User: What is the target?

Model: It is an acylphosphatase from Halanaerobium, a small enzyme that hydrolyses acyl phosphates.

User: Here are the sequences.

Target: MTVKKVQKQIFISGRVQGVGFRAFCQKQASALKIKGWVKNLKDSRVEAVIEGKETNIRQMIKKLKKGPSFARVDNLKIIDRDLTGFNNFEIKY

Starting minibinder, 81 residues: MKTEAQRRYEAALERFLALAKRLLSRRLGEVSVTAEPDRINGEPIERVRIRAGGRERVEPIPQENVPYYLQMPEALETKLQ

Which site are we considering?

Model: The target's helix spanning R22 to S30, the loops at Q17 to G20 and P68 to F70, and nearby N40, I91 and Y93. All structures and outcomes here are computed, not measured in an assay.

User: Every edit is to the binder, and the baseline is the best design so far. The starting design has no reliable pose, so its contacts are unknown. How does affinity compare with N41L, in a loop?

Model: Predicted affinity is lower. Leucine removes a hydrogen-bonding amide, but the pose stays unresolved, so contacts cannot explain the loss.

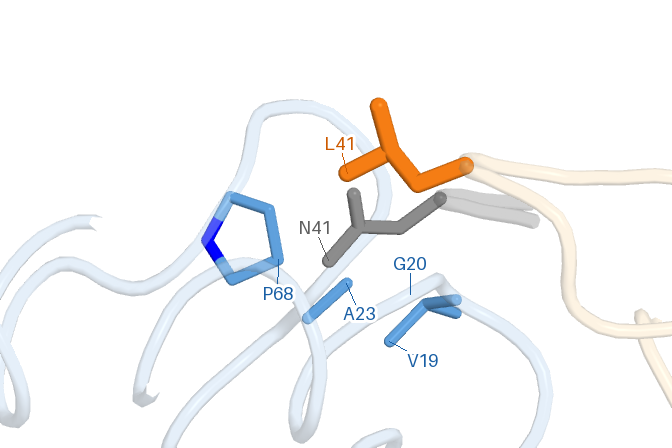
N41L near target V19, G20, A23 and P68, with the old binder overlaid on the new pose, the old side chain gray, the new one orange and target residues blue. Throughout, dashed lines are the polar contacts of just the one model drawn; the text goes by what most predictions agree on, which may be fewer bonds.

User: Does E64F, in helix 2, leave binding intact?

Model: No, it is predicted to impair binding. An aromatic ring replaces a negative charge, and no dependable pose emerges.

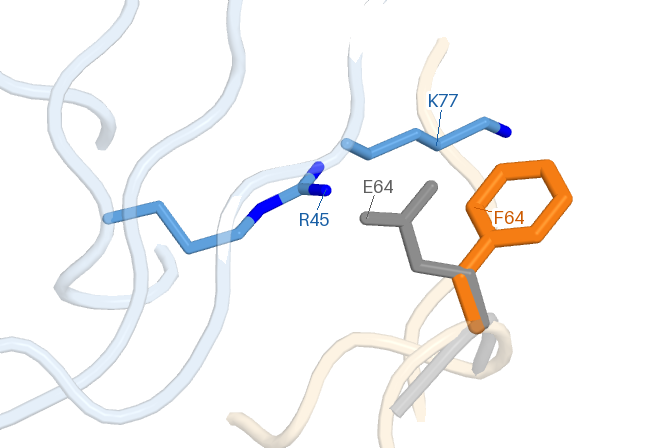
E64F near target R45 and K77, with the old binder overlaid on the new pose.

User: Is I45L+Y68L, in strand 2 and helix 2, a stronger or weaker binder?

Model: Weaker, in the prediction. Placement remains uncertain, and the effects of reshaping one side chain and removing the other's ring cannot be separated.

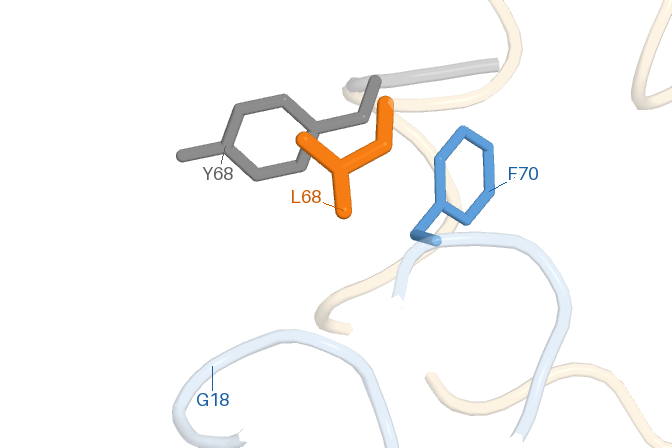
Y68L near target G18 and F70, with the old binder overlaid on the new pose.

User: Does I61M, in strand 3, bind more tightly?

Model: No, it is expected to bind about as tightly. This swap between hydrophobic residues leaves the pose unsettled.

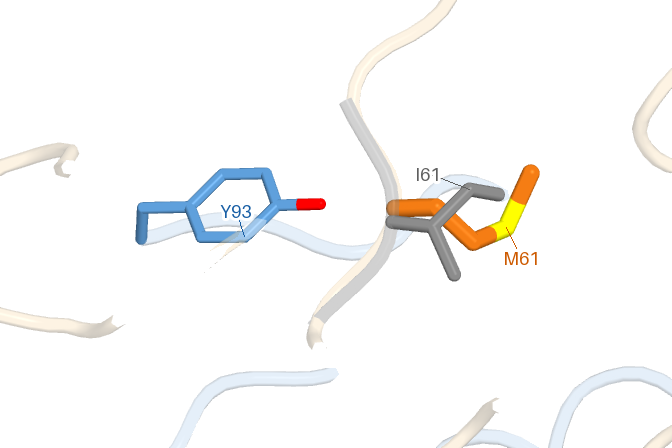
I61M near target Y93.

User: If built, would E43R, in strand 2, beat the baseline?

Model: Probably not; it is predicted to fall short. The charge reverses, but there is no trustworthy pose to show why that matters.

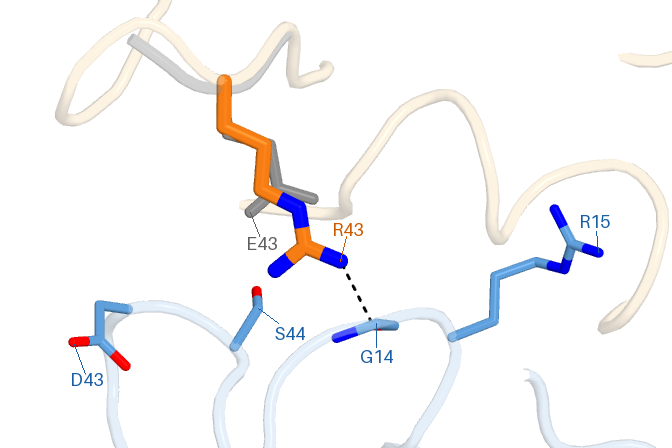
E43R near target G14, R15, D43 and S44, with the old binder overlaid on the new pose.

User: Does E64K bind more tightly or more loosely?

Model: More loosely, as modelled, again without a reliable pose. Both replacements of this glutamate fare worse, hinting that its negative charge is useful.

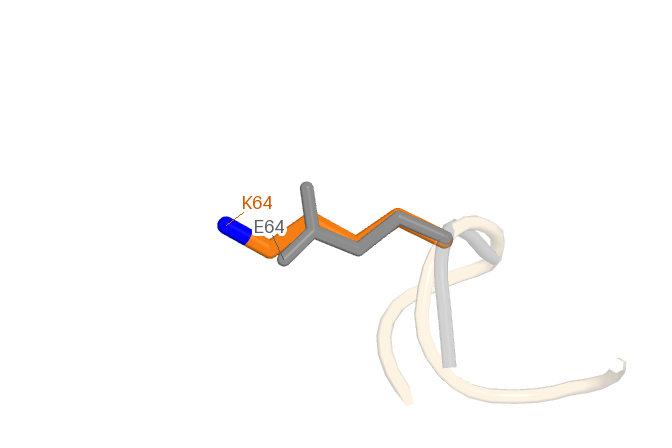
E64K, with the old binder overlaid on the new pose and no target residue close enough to draw.

User: Imagine I40W+Y68W, in strand 1 and helix 2. How does its affinity compare?

Model: Computed affinity is lower. Two bulky rings bring no settled pose, and neither can be blamed individually. The starting design remains the baseline.

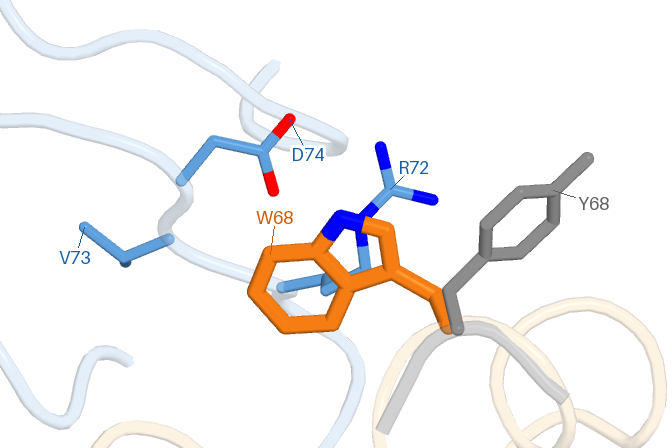
Y68W near target R72, V73 and D74, with the old binder overlaid on the new pose.

User: Q71, in helix 2, also has no known contacts. Does Q71M leave binding intact?

Model: Yes, and predicted binding improves greatly. A confident pose appears, with binder M71 resting against target F70. Methionine's flexible, nonpolar side chain probably suits that ring better than a polar amide does, helping anchor the binder. This variant becomes the baseline.

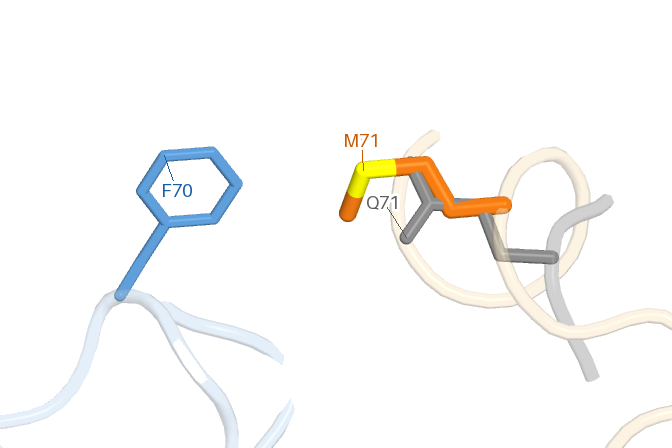
Q71M beside target F70.

User: Binder E74, in helix 3, lies against target K27. Is E74R stronger or weaker?

Model: Much weaker, by prediction. R74 finds no lasting contact, plausibly because the lysine repels it. The interface also shifts: binder Y68 leaves target A23, F24 and P68 for V19. Binder Y69 gains a hydrogen bond to target Q26 and binder M72 touches target A23, apparently without compensating.

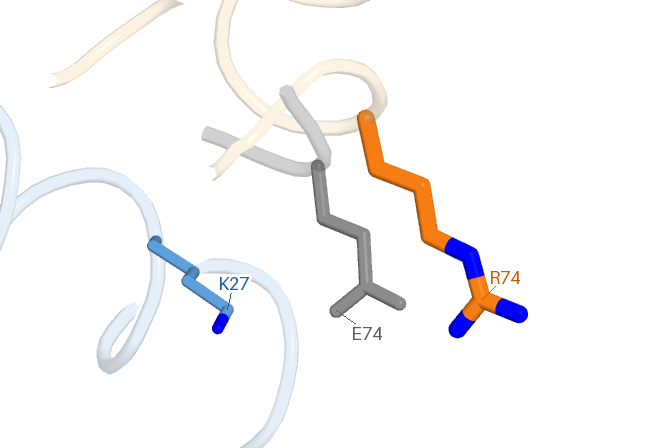
E74R beside target K27.

User: Binder M71 touches target F70, and A75, in helix 3, touches target K27. Does M71Q+A75D bind more tightly?

Model: No, it is predicted to bind far less tightly, and the pose becomes unreliable. Restoring the original glutamine probably removes the anchor, so this says little about aspartate at 75 alone.

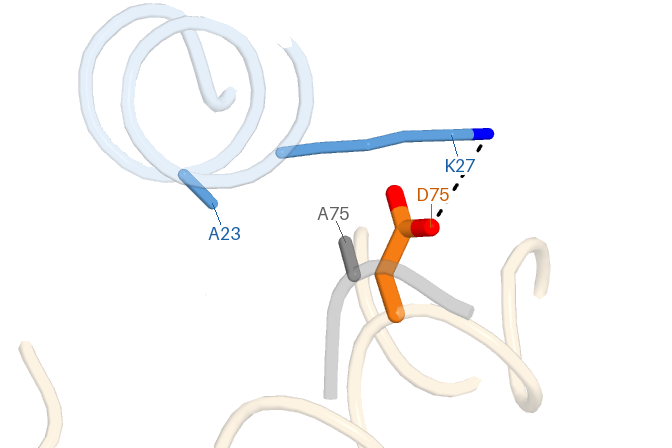
A75D near target A23 and K27.

User: Binder I40 sits against target Y93, while binder Y68 covers target G20, A23, F24 and P68. Would I40T+Y68L beat the baseline?

Model: Probably not; it falls far short in the prediction and has no dependable pose. Both edits shrink side chains that pack against the target, a likely cost, though their shares are unknown.

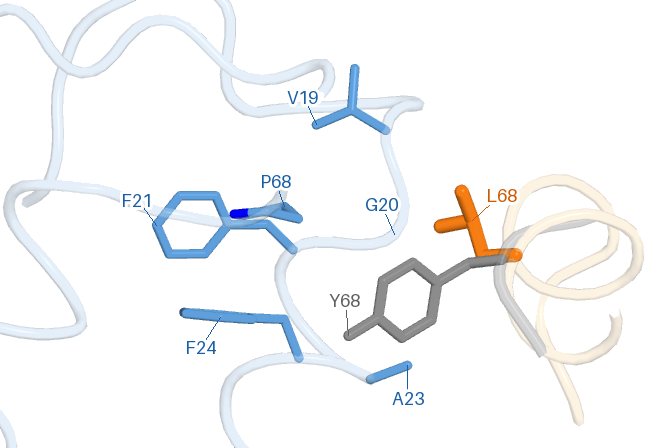
Y68L near target V19, G20, F21, A23, F24 and P68, with the variant overlaid on the earlier pose.

User: Binder N65, in helix 2, rests on target A23. Does N65Q bind more tightly or more loosely?

Model: Far more loosely, as computed, and its placement becomes uncertain. Glutamine keeps the amide but adds a carbon, suggesting there is little room here.

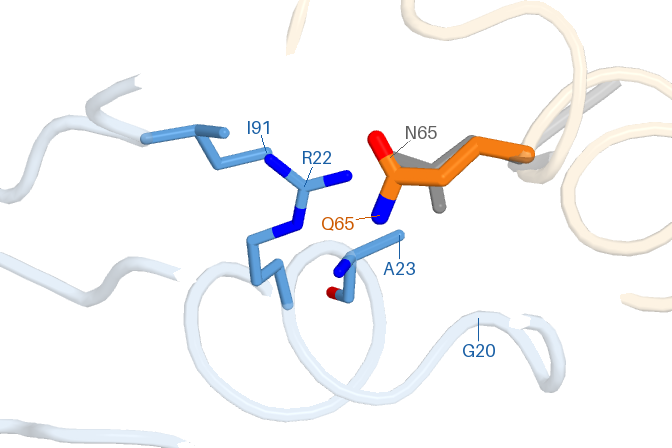
N65Q near target G20, R22, A23 and I91, with the variant overlaid on the earlier pose.

User: Binder P60, in strand 3, packs against target Y93 and hydrogen-bonds to it through the binder's backbone. How does affinity compare with P60V?

Model: Predicted affinity is roughly unchanged. Valine keeps the packing but loses the hydrogen bond, so a compact nonpolar contact may be enough. The baseline keeps proline.

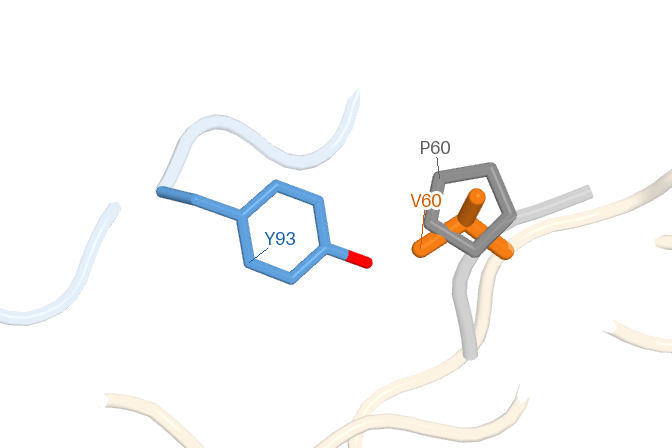
P60V beside target Y93.

User: Back at binder N65, against target A23, does N65D leave binding intact?

Model: Yes, and it improves predicted binding. D65 still touches target A23. Binder E64 gains a hydrogen bond to target N40, while binder T78 loses contact with target Q26. Unlike glutamine, aspartate preserves the length, and its charge may suit nearby target R22, although they form no salt bridge. N65D joins Q71M in the baseline.

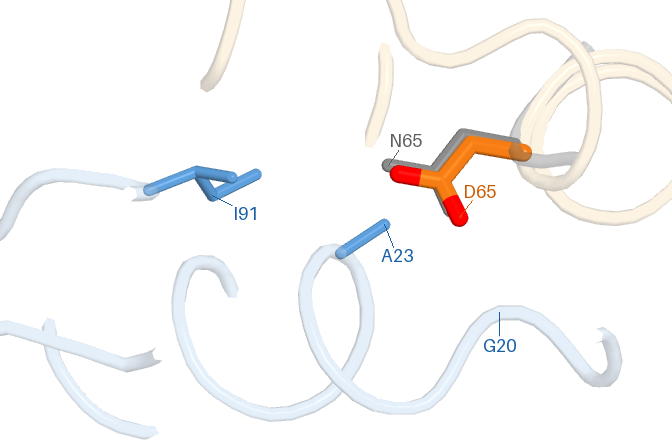
N65D near target G20, A23 and I91.

User: Binder E64 now forms a salt bridge with target R22, hydrogen-bonds to N40 and the G18 backbone, and packs against G18. Binder K79, in helix 3, only grazes target Q26 and I91. Is E64Y+K79Y stronger or weaker?

Model: It is predicted to be weaker. Y64 keeps only the G18 packing, and Y79 leans on target Q26. Binder D65 takes up the R22 salt bridge, binder P62 reaches target I91, and binder Y68 bonds to the G18 backbone. However, D65 and Y68 both leave target A23, and Y68 also leaves F24. Losing the glutamate's polar network would fit the earlier results at 64, but K79Y may contribute.

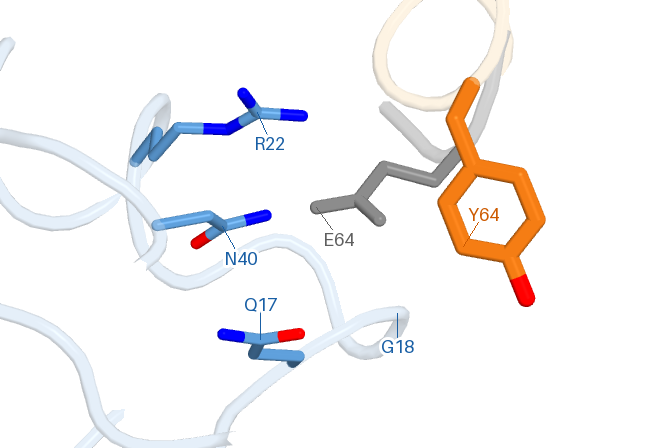
E64Y near target Q17, G18, R22 and N40.

User: Binder A75 touches target K27. Does A75L bind more tightly?

Model: No, far less tightly in the model, even though leucine touches both target A23 and K27. The contacts alone do not explain this; the larger side chain may crowd the two helices.

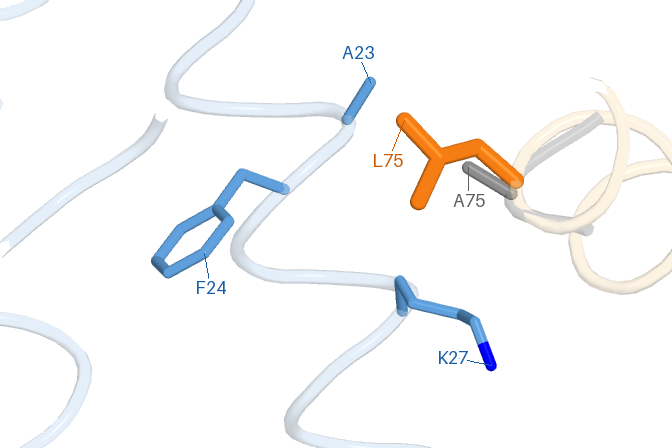
A75L near target A23, F24 and K27.

User: Binder M72, in a loop, has no stable contact, and T78, in helix 3, touches target K27. Would M72E+T78V beat the baseline?

Model: Most likely, yes, by prediction. E72 forms a salt bridge with target K27, and binder E74 switches from packing against that lysine to bridging with it too. V78 packs against target Q26, K27 and S30, while binder D65 leaves target A23. Charge pairing and broader nonpolar packing could both help, but neither edit is tested alone. Both enter the baseline.

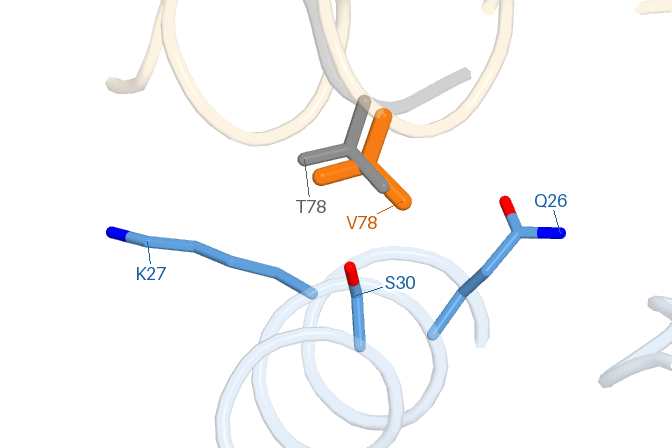
T78V beside target Q26, K27 and S30.

User: Binder E36, in strand 1, makes no persistent target contact. Does E36R bind more tightly or more loosely?

Model: Neither; it is expected to bind about as well. Arginine makes no lasting contact either, which probably explains why reversing this charge matters little. The baseline keeps E36.

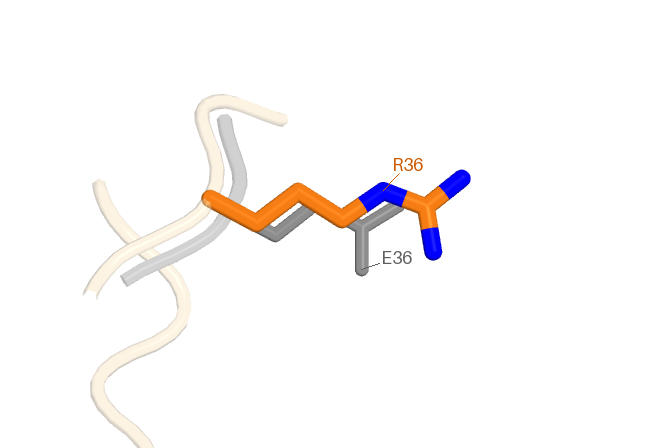
E36R, with no target residue close enough to draw.

User: Which design is best overall?

Model: The one carrying N65D+Q71M+M72E+T78V. It has a confidently modelled interface and is predicted to bind far better than the start.

Final sequence: MKTEAQRRYEAALERFLALAKRLLSRRLGEVSVTAEPDRINGEPIERVRIRAGGRERVEPIPQEDVPYYLMEPEALEVKLQ

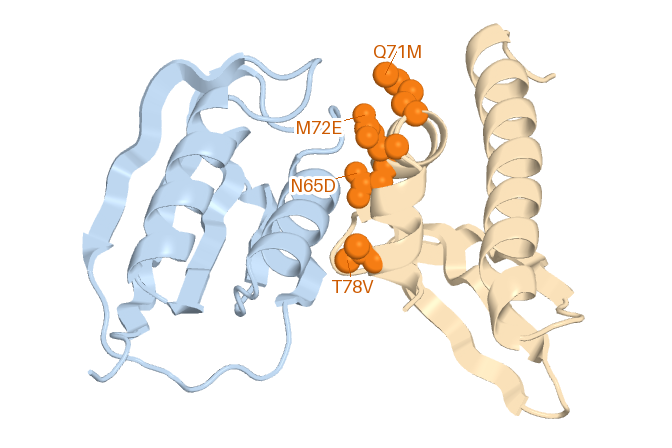
The whole final complex, with the target pale blue, the binder pale orange and side chains that differ from the start as orange spheres.

User: What does this target want from a binder?

Model: The predictions favor nonpolar packing flanked by acidic side chains. The clearest gain comes from methionine at binder 71, against target F70. Tyrosine at 68 covers target G20, A23 and F24, with binder Y69 also on A23. Binder I40, I45, P60 and P62 surround target Y93, whose backbone hydrogen-bonds to binder N41.

The target's positive charges pair with glutamates: binder E43 and E64 with R22, and binder E72 and E74 with K27. The predictions also favor a short aspartate at binder 65 and a small alanine at 75. Valine at 78 fits against the target's helix, though its benefit is seen only alongside M72E.

They disfavor positive charges at binder 43, 64 and 74, a return to glutamine at 71, and longer side chains at 65 or 75. Aromatic replacements at 64 also fare worse, as does every variant that replaces Y68, although those always carry a second edit.